Biochemist: The target is NADPH-dependent ferric-chelate reductase: MNNAKSGFTLARRPLELRFRTLTLAAREWIAPDFVRVRLTGSDLAGFDSLGADDHMRLFFVDAPTDSVEELRAAPSREYTPLAWGEDWLDVEFAVHGDEGVAAPWAATAPLGSVVGVGGPRGSLVLEGEPDGWLLAGDETAIPAIRRFAARIPAGVPARIAIEVRGAEHELALDAPVPVEWIHRGGAPAGSVLTEFLGALAEADRPGEAPFVFVAAESSIVKPGRALLERWGVDTAQAIVKGYWKRGEAEYHAPH

The starting minibinder is: LQELIDQLEENMYEYEDLYDRFVDVVQNGVETEDQRFMLAYTLEEMEETLQRIMELMRRIREALQ

Structure prediction before any mutation:
């Protein structure tokens, strides 16, 4: 059912739910703290991801294993599938030297390392034609932003804002509008993006009923929802999420 | 006090997302080993988040005394 205030809906779509065992085949640093990896394996037959914000769970082992049980028990984090083919899957990681298990694995695991991949568990799909777009986030949201930005028609009002550490951390992103890069420098994660969202007045709204995607460190959720209210955007027609939490790397190990 | 309230709200939003994931998993079914594993994993995530929510509620109530 379409919302009478917008030309689009967010609809849930099923996917075949699988746990896959894949192999790290390649690594490419695309910014100082941002790495793209290619995973490969025949388990990717039938892999699909219908929503730009889809998440799959990667399970990271620190030693070679042929045991699915060890993979399923390993520490894990959620990532957005970036692109894939018949037997390959690309994933991008924001890498900080003091982050849990995923960042060190992405940065240093030997090629040929095995990784478990669960899901995606399902898709939330944007269907229809928004009359405007706001895409905002930090490094962790870049894969989803890439996938959403590919959907923006030429000439439709859009703003894309991405918080990164500094100018040297900006990267190429294909979009019909320039990315507004927000540099946090030494400030806390999300704090400068929060200020950016807070400064958006009602007159800054792209179109009359835009699609809004906001994802970053979890403190962004409150200012993101405040923006929805300020712009009169229904929360059912937007995605506002925390993708990570400051300090969570230390916290998750004992669980 | 306000920091604790903000953390509670953040965890409640996380739980809403986990509930949506739970719905997706259940609609897939519980027939295959993969489906059962992912359901169990999703339930663990939901339980952990609920435990954080309950602890934050307790801390806020104590701070109000």
């Amino acid at each position: 059912m379409n919302n009478a205030k917008s030309g689009f809906t967010l609809a849930r779509r099923p996917l075949e739910l699988r746990f896959r065992t894949l192999t790290l085949a390649a690594r490419e640093w695309i910014a100082p703290d941002f790495v793209r990896v290619r995973l490969t394996g025949s388990d990717l037959a039938g892999f699909d991801s219908l929503g730009a914000d889809d998440h799959m769970r990667l399970f990271f082992v620190d030693a070679p294993t042929d045991s699915v049980e060890e993979l399923r028990a390993a520490p894990s984090r959620e990532y957005t599938p970036l692109a894939w083919g018949e037997d390959w899957l690309d994933v991008e990681f924001a890498v900080h030297g003091d982050e849990g298990v995923a960042a060190p694995w992405a940065a240093t695991a030997p090629l040929g390392s095995v990784v478990g991949v669960g899901g995606p568990r399902g898709s939330l799909v944007l269907e229809g034609e928004p009359d405007g777009w706001l895409l905002a986030g930090d490094e962790t949201a870049i894969p989803a932003i890439r996938r959403f930005a590919a959907r923006i028609p030429a000439g439709v009002p859009a703003r894309i804002a991405i918080e990164v550490r500094g100018a040297e951390h900006e990267l190429a992103l294909d979009a019909p509008v320039p990315v507004e890069w927000i540099h946090r420098g030494g400030a806390p994660a999300g704090s400068v993006l929060t200020e950016f969202l807070g400064a958006l007045a009602e007159a800054d709204r792209p179109g009359e009923a835009p699609f809004v995607f906001v994802a970053a460190e979890s403190s962004i959720v409150k200012p993101g929802r405040a923006l929805l209210e300020r712009w009169g955007v229904d929360t059912a027609q937007a995605i506002v999420k925390g993708y990570w939490k400051r300090g969570e790397a230390e916290y998750h190990a004992p669980h | 006090l306000q920091e604790l309230i903000d953390q509670l709200e953040e965890n409640m939003y996380e739980y809403e997302d986990l509930y949506d994931r739970f719905v997706d998993v259940v609609q897939n079914g519980v027939e295959t080993e993969d489906q059962r594993f992912m359901l169990a994993y999703t339930l663990e995530e939901m339980e952990e988040t609920l435990q954080r929510i309950m602890e934050l509620m307790r801390r806020i109530r104590e701070a109000l005394q």

Structural biologist: All structures and outcomes here come from prediction, not measurement.

Biochemist: How does Glu45Tyr compare in predicted affinity with the starting design, our baseline?

Structural biologist: It is predicted to fall short. On binder helix 2, Glu45 forms salt bridges with the target's Arg57 and Arg121. Tyrosine hydrogen-bonds to Arg57 and touches target His252, which probably cannot make up for the lost charge.

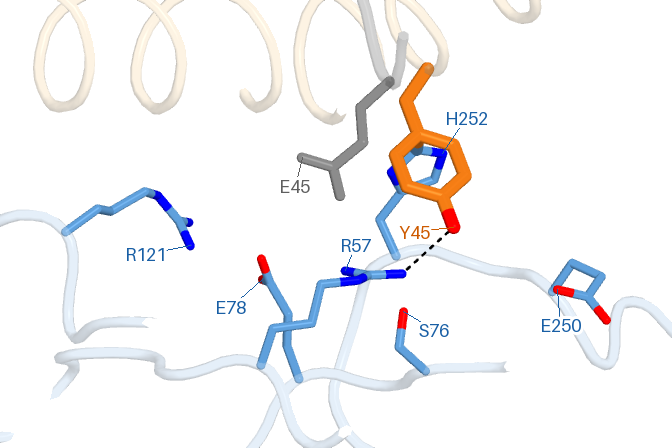
Glu45Tyr near target Arg57, Arg121 and His252, with the old side chain gray, the new one orange and target residues blue. Each close-up shows one of several predicted models, with close polar atoms joined by dashes; the discussion ignores those that don't recur across predictions.

Biochemist: Evaluate Glu10Asp, Asp34Asn and Phe37Tyr together.

Structural biologist: Predicted affinity decreases sharply. In the baseline, Glu10 hydrogen-bonds to target Ser218, Asp34 pairs with target Arg18 and Arg72, and Phe37 lies against target Phe19, Phe59 and Arg72. Neutralizing Asp34 may hurt, but the variant cannot be placed reliably, so the cause stays open.

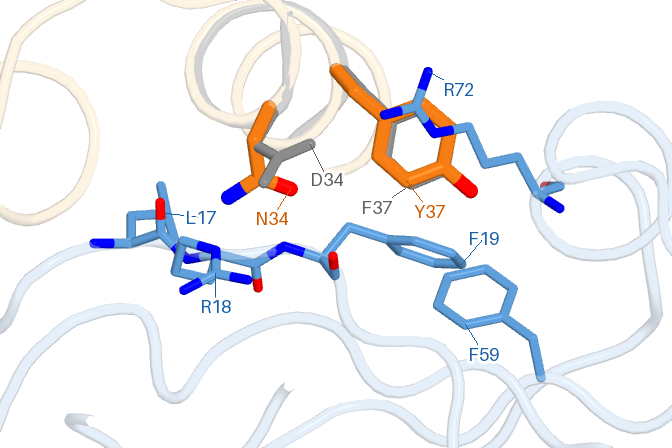
Asp34Asn and Phe37Tyr laid onto the baseline's pose, near target Arg18, Phe19, Phe59 and Arg72.

Biochemist: Does Asp20Glu improve predicted binding?

Structural biologist: No, modelled binding stays about the same. Either acid at this helix 1 position forms a salt bridge with target Arg12, so the extra length seems to add nothing. Asp20 stays.

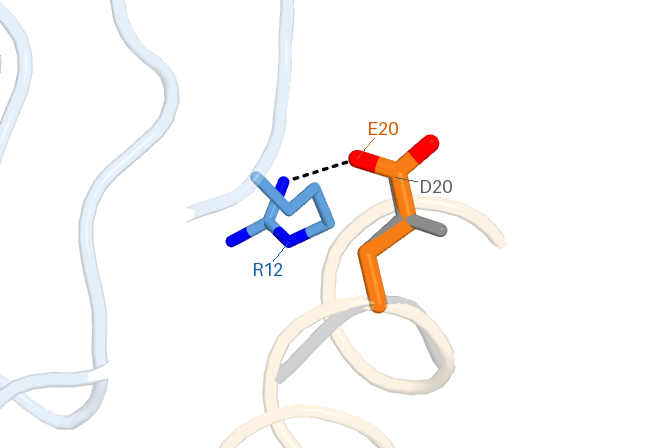
Asp20Glu beside target Arg12.

Biochemist: Does Glu14Lys outperform the baseline?

Structural biologist: No, they are predicted to perform alike, so Glu14 remains. Its salt bridge from helix 1 to target Lys245 disappears, but binder Glu10 takes over that partner, which may compensate.

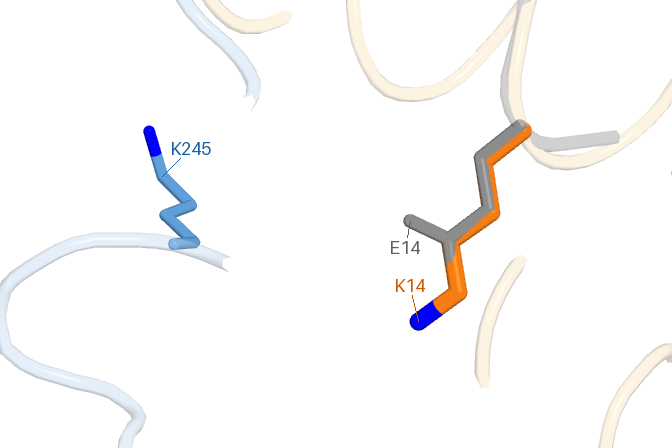
Glu14Lys near target Lys245.

Biochemist: Would Val25Gln be a step backward?

Structural biologist: Yes, computed binding worsens. Val25, on helix 1, rests against target Leu17 and Arg121. Glutamine keeps only Arg121, and binder Asn28 also loses hold of Leu17. A polar amide probably suits that hydrophobic neighbor poorly.

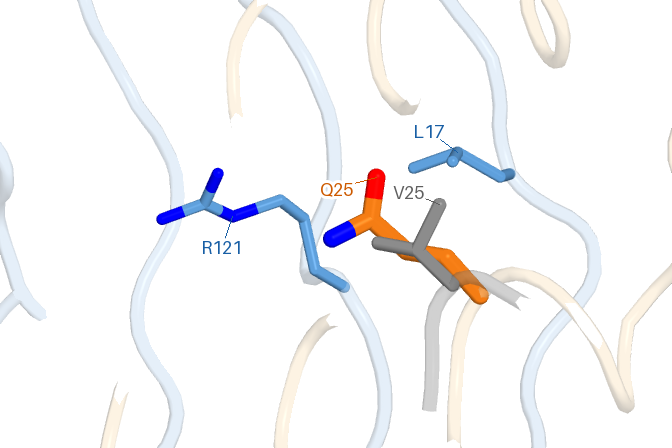
Val25Gln with target Leu17 and Arg121.

Biochemist: Is weaker binding predicted for Glu16Leu?

Structural biologist: No, comparable binding is expected, and the baseline stands. Helix 1 loses Glu16's salt bridge to target Arg225 and Glu10's hydrogen bond to target Ser218. Leucine finds no lasting partner, suggesting those links contribute little.

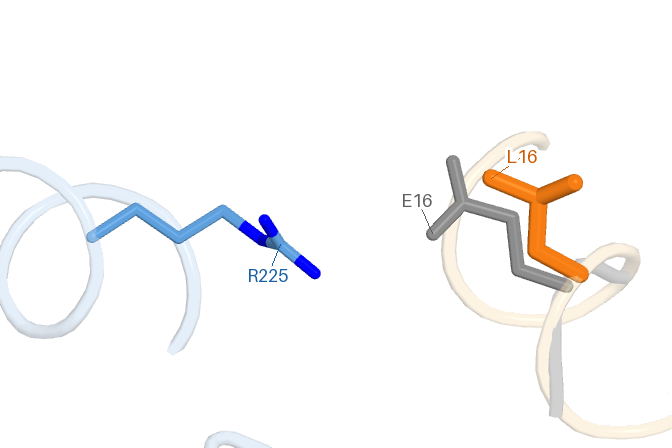
Glu16Leu near target Arg225.

Biochemist: How does a variant with Glu10Asp, Asn28Val and Asp34Glu compare?

Structural biologist: It is predicted to fall far short, with no trustworthy binding arrangement. Valine cannot make side-chain hydrogen bonds, whereas Asn28 bonds to the target backbone at Leu15 and Leu17. Changing the acids' lengths might also disturb their links to target Ser218, Arg18 and Arg72. This step cannot separate those possibilities.

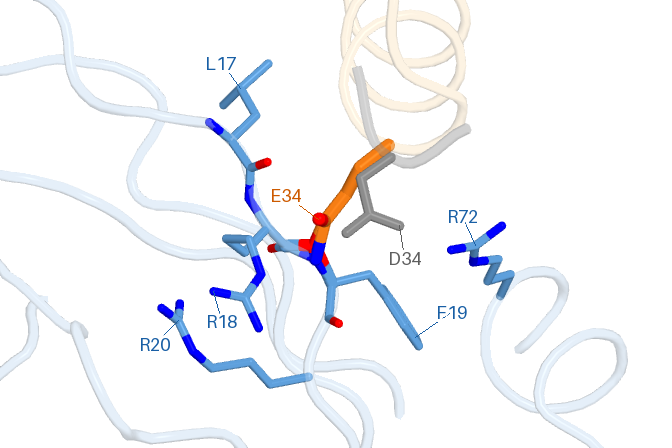
Asp34Glu with target Arg18, Phe19 and Arg72.

Biochemist: Evaluate the effect of Arg21Gln.

Structural biologist: Predicted affinity increases, making this the new baseline. Arg21 on helix 1 puts a positive charge near the target's positive Arg121 and Lys241. Glutamine stays against Arg121 and hydrogen-bonds to it, probably replacing repulsion with attraction.

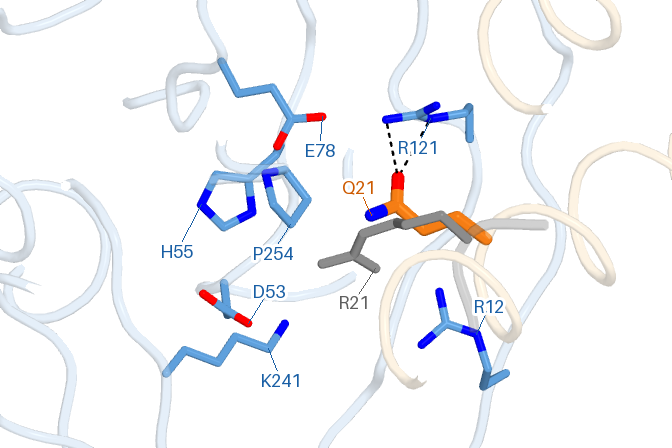
Arg21Gln among target residues including Arg121 and Lys241.

Biochemist: Do Tyr13Phe, Leu18Ser and Glu45Phe together improve predicted binding?

Structural biologist: No, modelled binding is far worse. Binder Phe13 keeps tyrosine's contacts with target Val221 and Arg225, and position 18 has no stable target partner either way. Phe45 touches target Arg57 and His252 but forfeits both salt bridges, while binder Met38 and Thr42 lose target Arg121. That echoes Glu45Tyr, though serine might also destabilize helix 1.

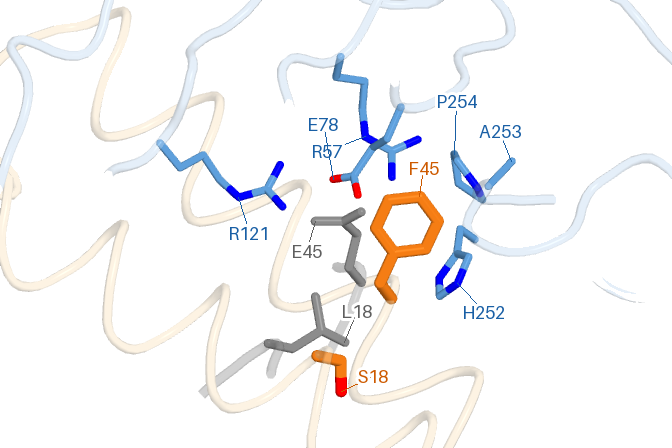
Glu45Phe and Leu18Ser with target Arg57, Arg121 and His252.

Biochemist: Does combining Glu9Leu, Asp20Asn and Tyr41Phe outperform the baseline?

Structural biologist: Yes, it is predicted to, and all three changes carry forward. Position 9 makes no steady target contact before or after, and Asn20 touches target Arg12 as aspartate does. On helix 2, Phe41 gives up tyrosine's hydrogen bonds to target Arg57 and Ser76 but still lies against Arg57 and Phe59. These contacts don't explain the gain, and no single change can be credited.

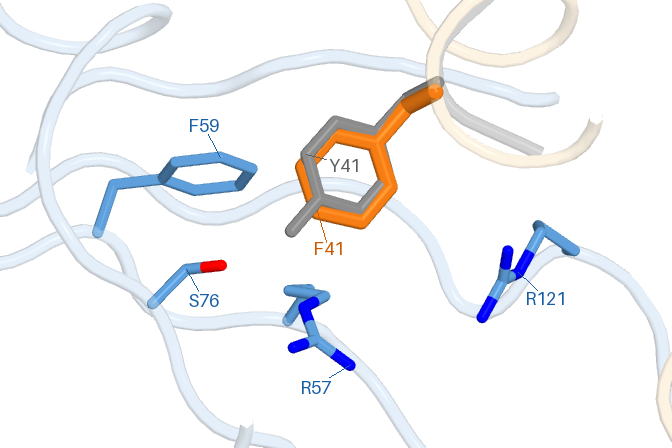
Tyr41Phe beside target Arg57, Phe59 and Ser76.

Biochemist: Would Tyr13Leu, Asp34Gly and Glu48Asp set the binder back?

Structural biologist: Yes, computed binding worsens greatly. Leu13 loses target Val221, and Asp48 loses a glancing contact with target His252. Gly34 drops the salt bridges to target Arg18 and Arg72, and binder Glu33 lets go of Arg72 too. Losing that acidic anchor is a plausible cause, though it is not isolated here.

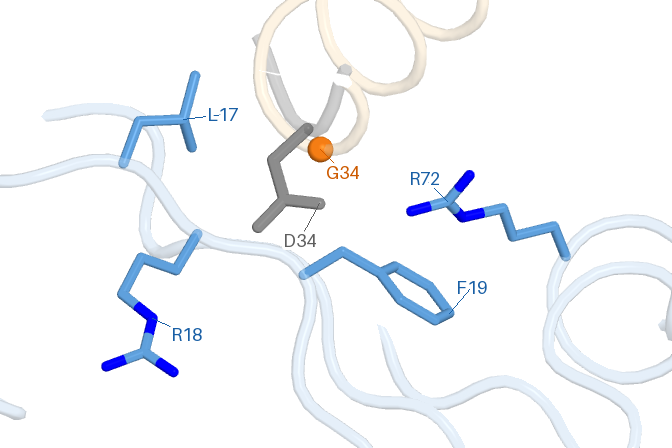
Asp34Gly near target Arg18, Phe19 and Arg72.

Biochemist: Is weaker binding predicted with Val25Ile, Val30Gln and Thr49Val?

Structural biologist: No, comparable binding is expected, and none is kept. Ile25 preserves valine's contacts, and position 49 stays unengaged. Gln30, in the binder's loop, newly touches target Leu17 and hydrogen-bonds to its backbone, but binder Asn28 loses those same contacts, perhaps an even trade.

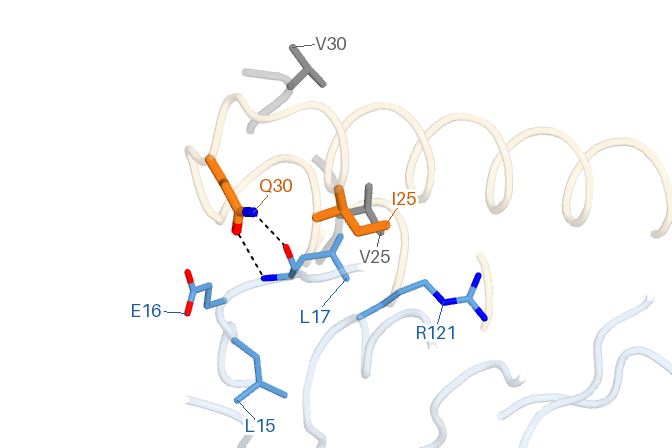
Val25Ile and Val30Gln with target Leu17 and Arg121.

Biochemist: How does Val25Ile alone compare?

Structural biologist: Its predicted affinity closely matches the baseline's, so Val25 stays. Isoleucine still meets target Leu17 and Arg121. Binder Asn28 loses Leu17, as with Val25Gln, while binder Gln35 gains it. The contrast with Val25Gln suggests that hydrophobic contact from position 25 matters.

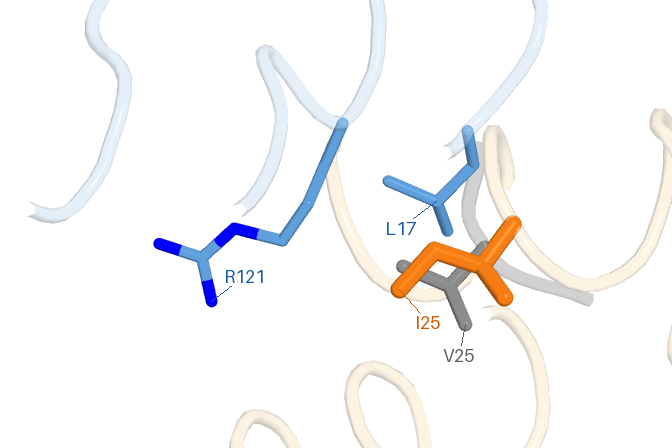
Val25Ile beside target Leu17 and Arg121.

Biochemist: Evaluate Asn20Glu, Gln21Trp and Thr42Asp together.

Structural biologist: Predicted affinity decreases steeply, despite new contacts. Glu20 forms a salt bridge with target Arg12, Asp42 replaces threonine's hydrogen bond to target Arg121 with another salt bridge, and Trp21 spreads across target Arg12, Arg121, Gly122 and Ser123. However, Gln21's hydrogen bond goes, and binder Val25 and Asn28 each lose a contact with target Leu17. The bulky ring may shift helix 1, but any of the changes could contribute.

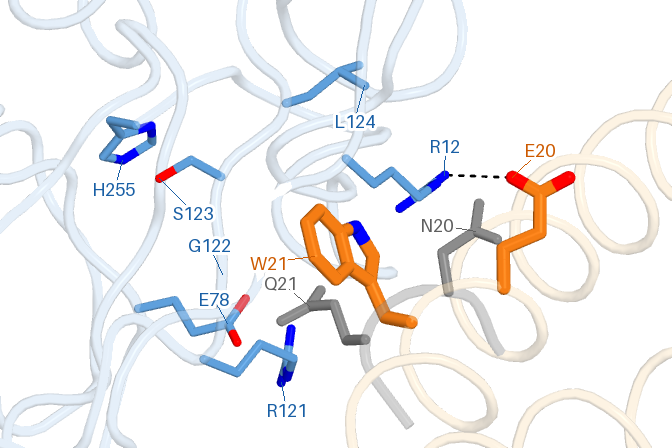
Gln21Trp and Asn20Glu with target Arg12, Arg121, Gly122 and Ser123.

Biochemist: Is Met54Gln predicted to make it bind better?

Structural biologist: No, modelled binding stays about the same, probably because neither side chain at this helix 2 position steadily engages the target. Met54 stays.

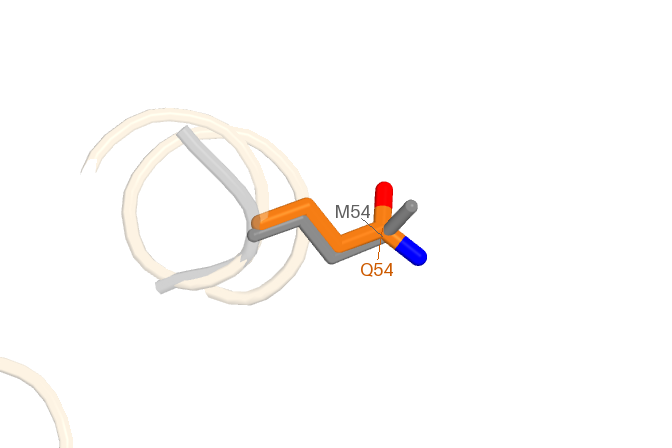
Met54Gln, with no target residue close enough to draw.

Biochemist: Which design is best overall?

Structural biologist: The one carrying Glu9Leu, Asp20Asn, Arg21Gln and Tyr41Phe, which has a confidently modelled interface and is predicted to bind better than the start: LQELIDQLLENMYEYEDLYNQFVDVVQNGVETEDQRFMLAFTLEEMEETLQRIMELMRRIREALQ

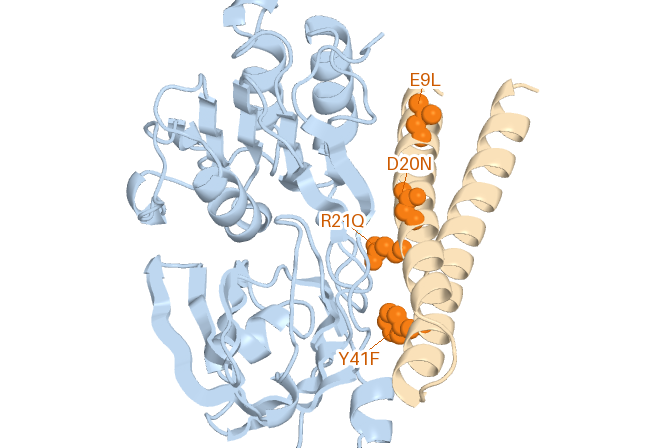
The final complex, with the target pale blue, the binder pale orange and side chains that differ from the start as orange spheres.

Biochemist: What does this target want from a binder?

Structural biologist: The predictions favor well-placed acids facing its arginines: binder Glu45 toward target Arg57 and Arg121, and probably Asp34 toward target Arg18 and Arg72, although Asp34 only ever changes alongside other residues. At binder position 21, they favor neutral, hydrogen-bonding glutamine over arginine.

They also favor valine or isoleucine at 25, against target Leu17. The best model seats binder Phe37 and Phe41 against target Phe59 and Met38 against Leu17, with hydrogen bonds from binder Asn28 and Thr42, though none of these is tested alone. Binder positions 14, 16, 20 and 54 look more tolerant.

The predictions argue against a positive charge at 21, a polar amide at 25 and an aromatic ring replacing the acid at 45. More tentatively, they discourage altering Asp34 or crowding position 21.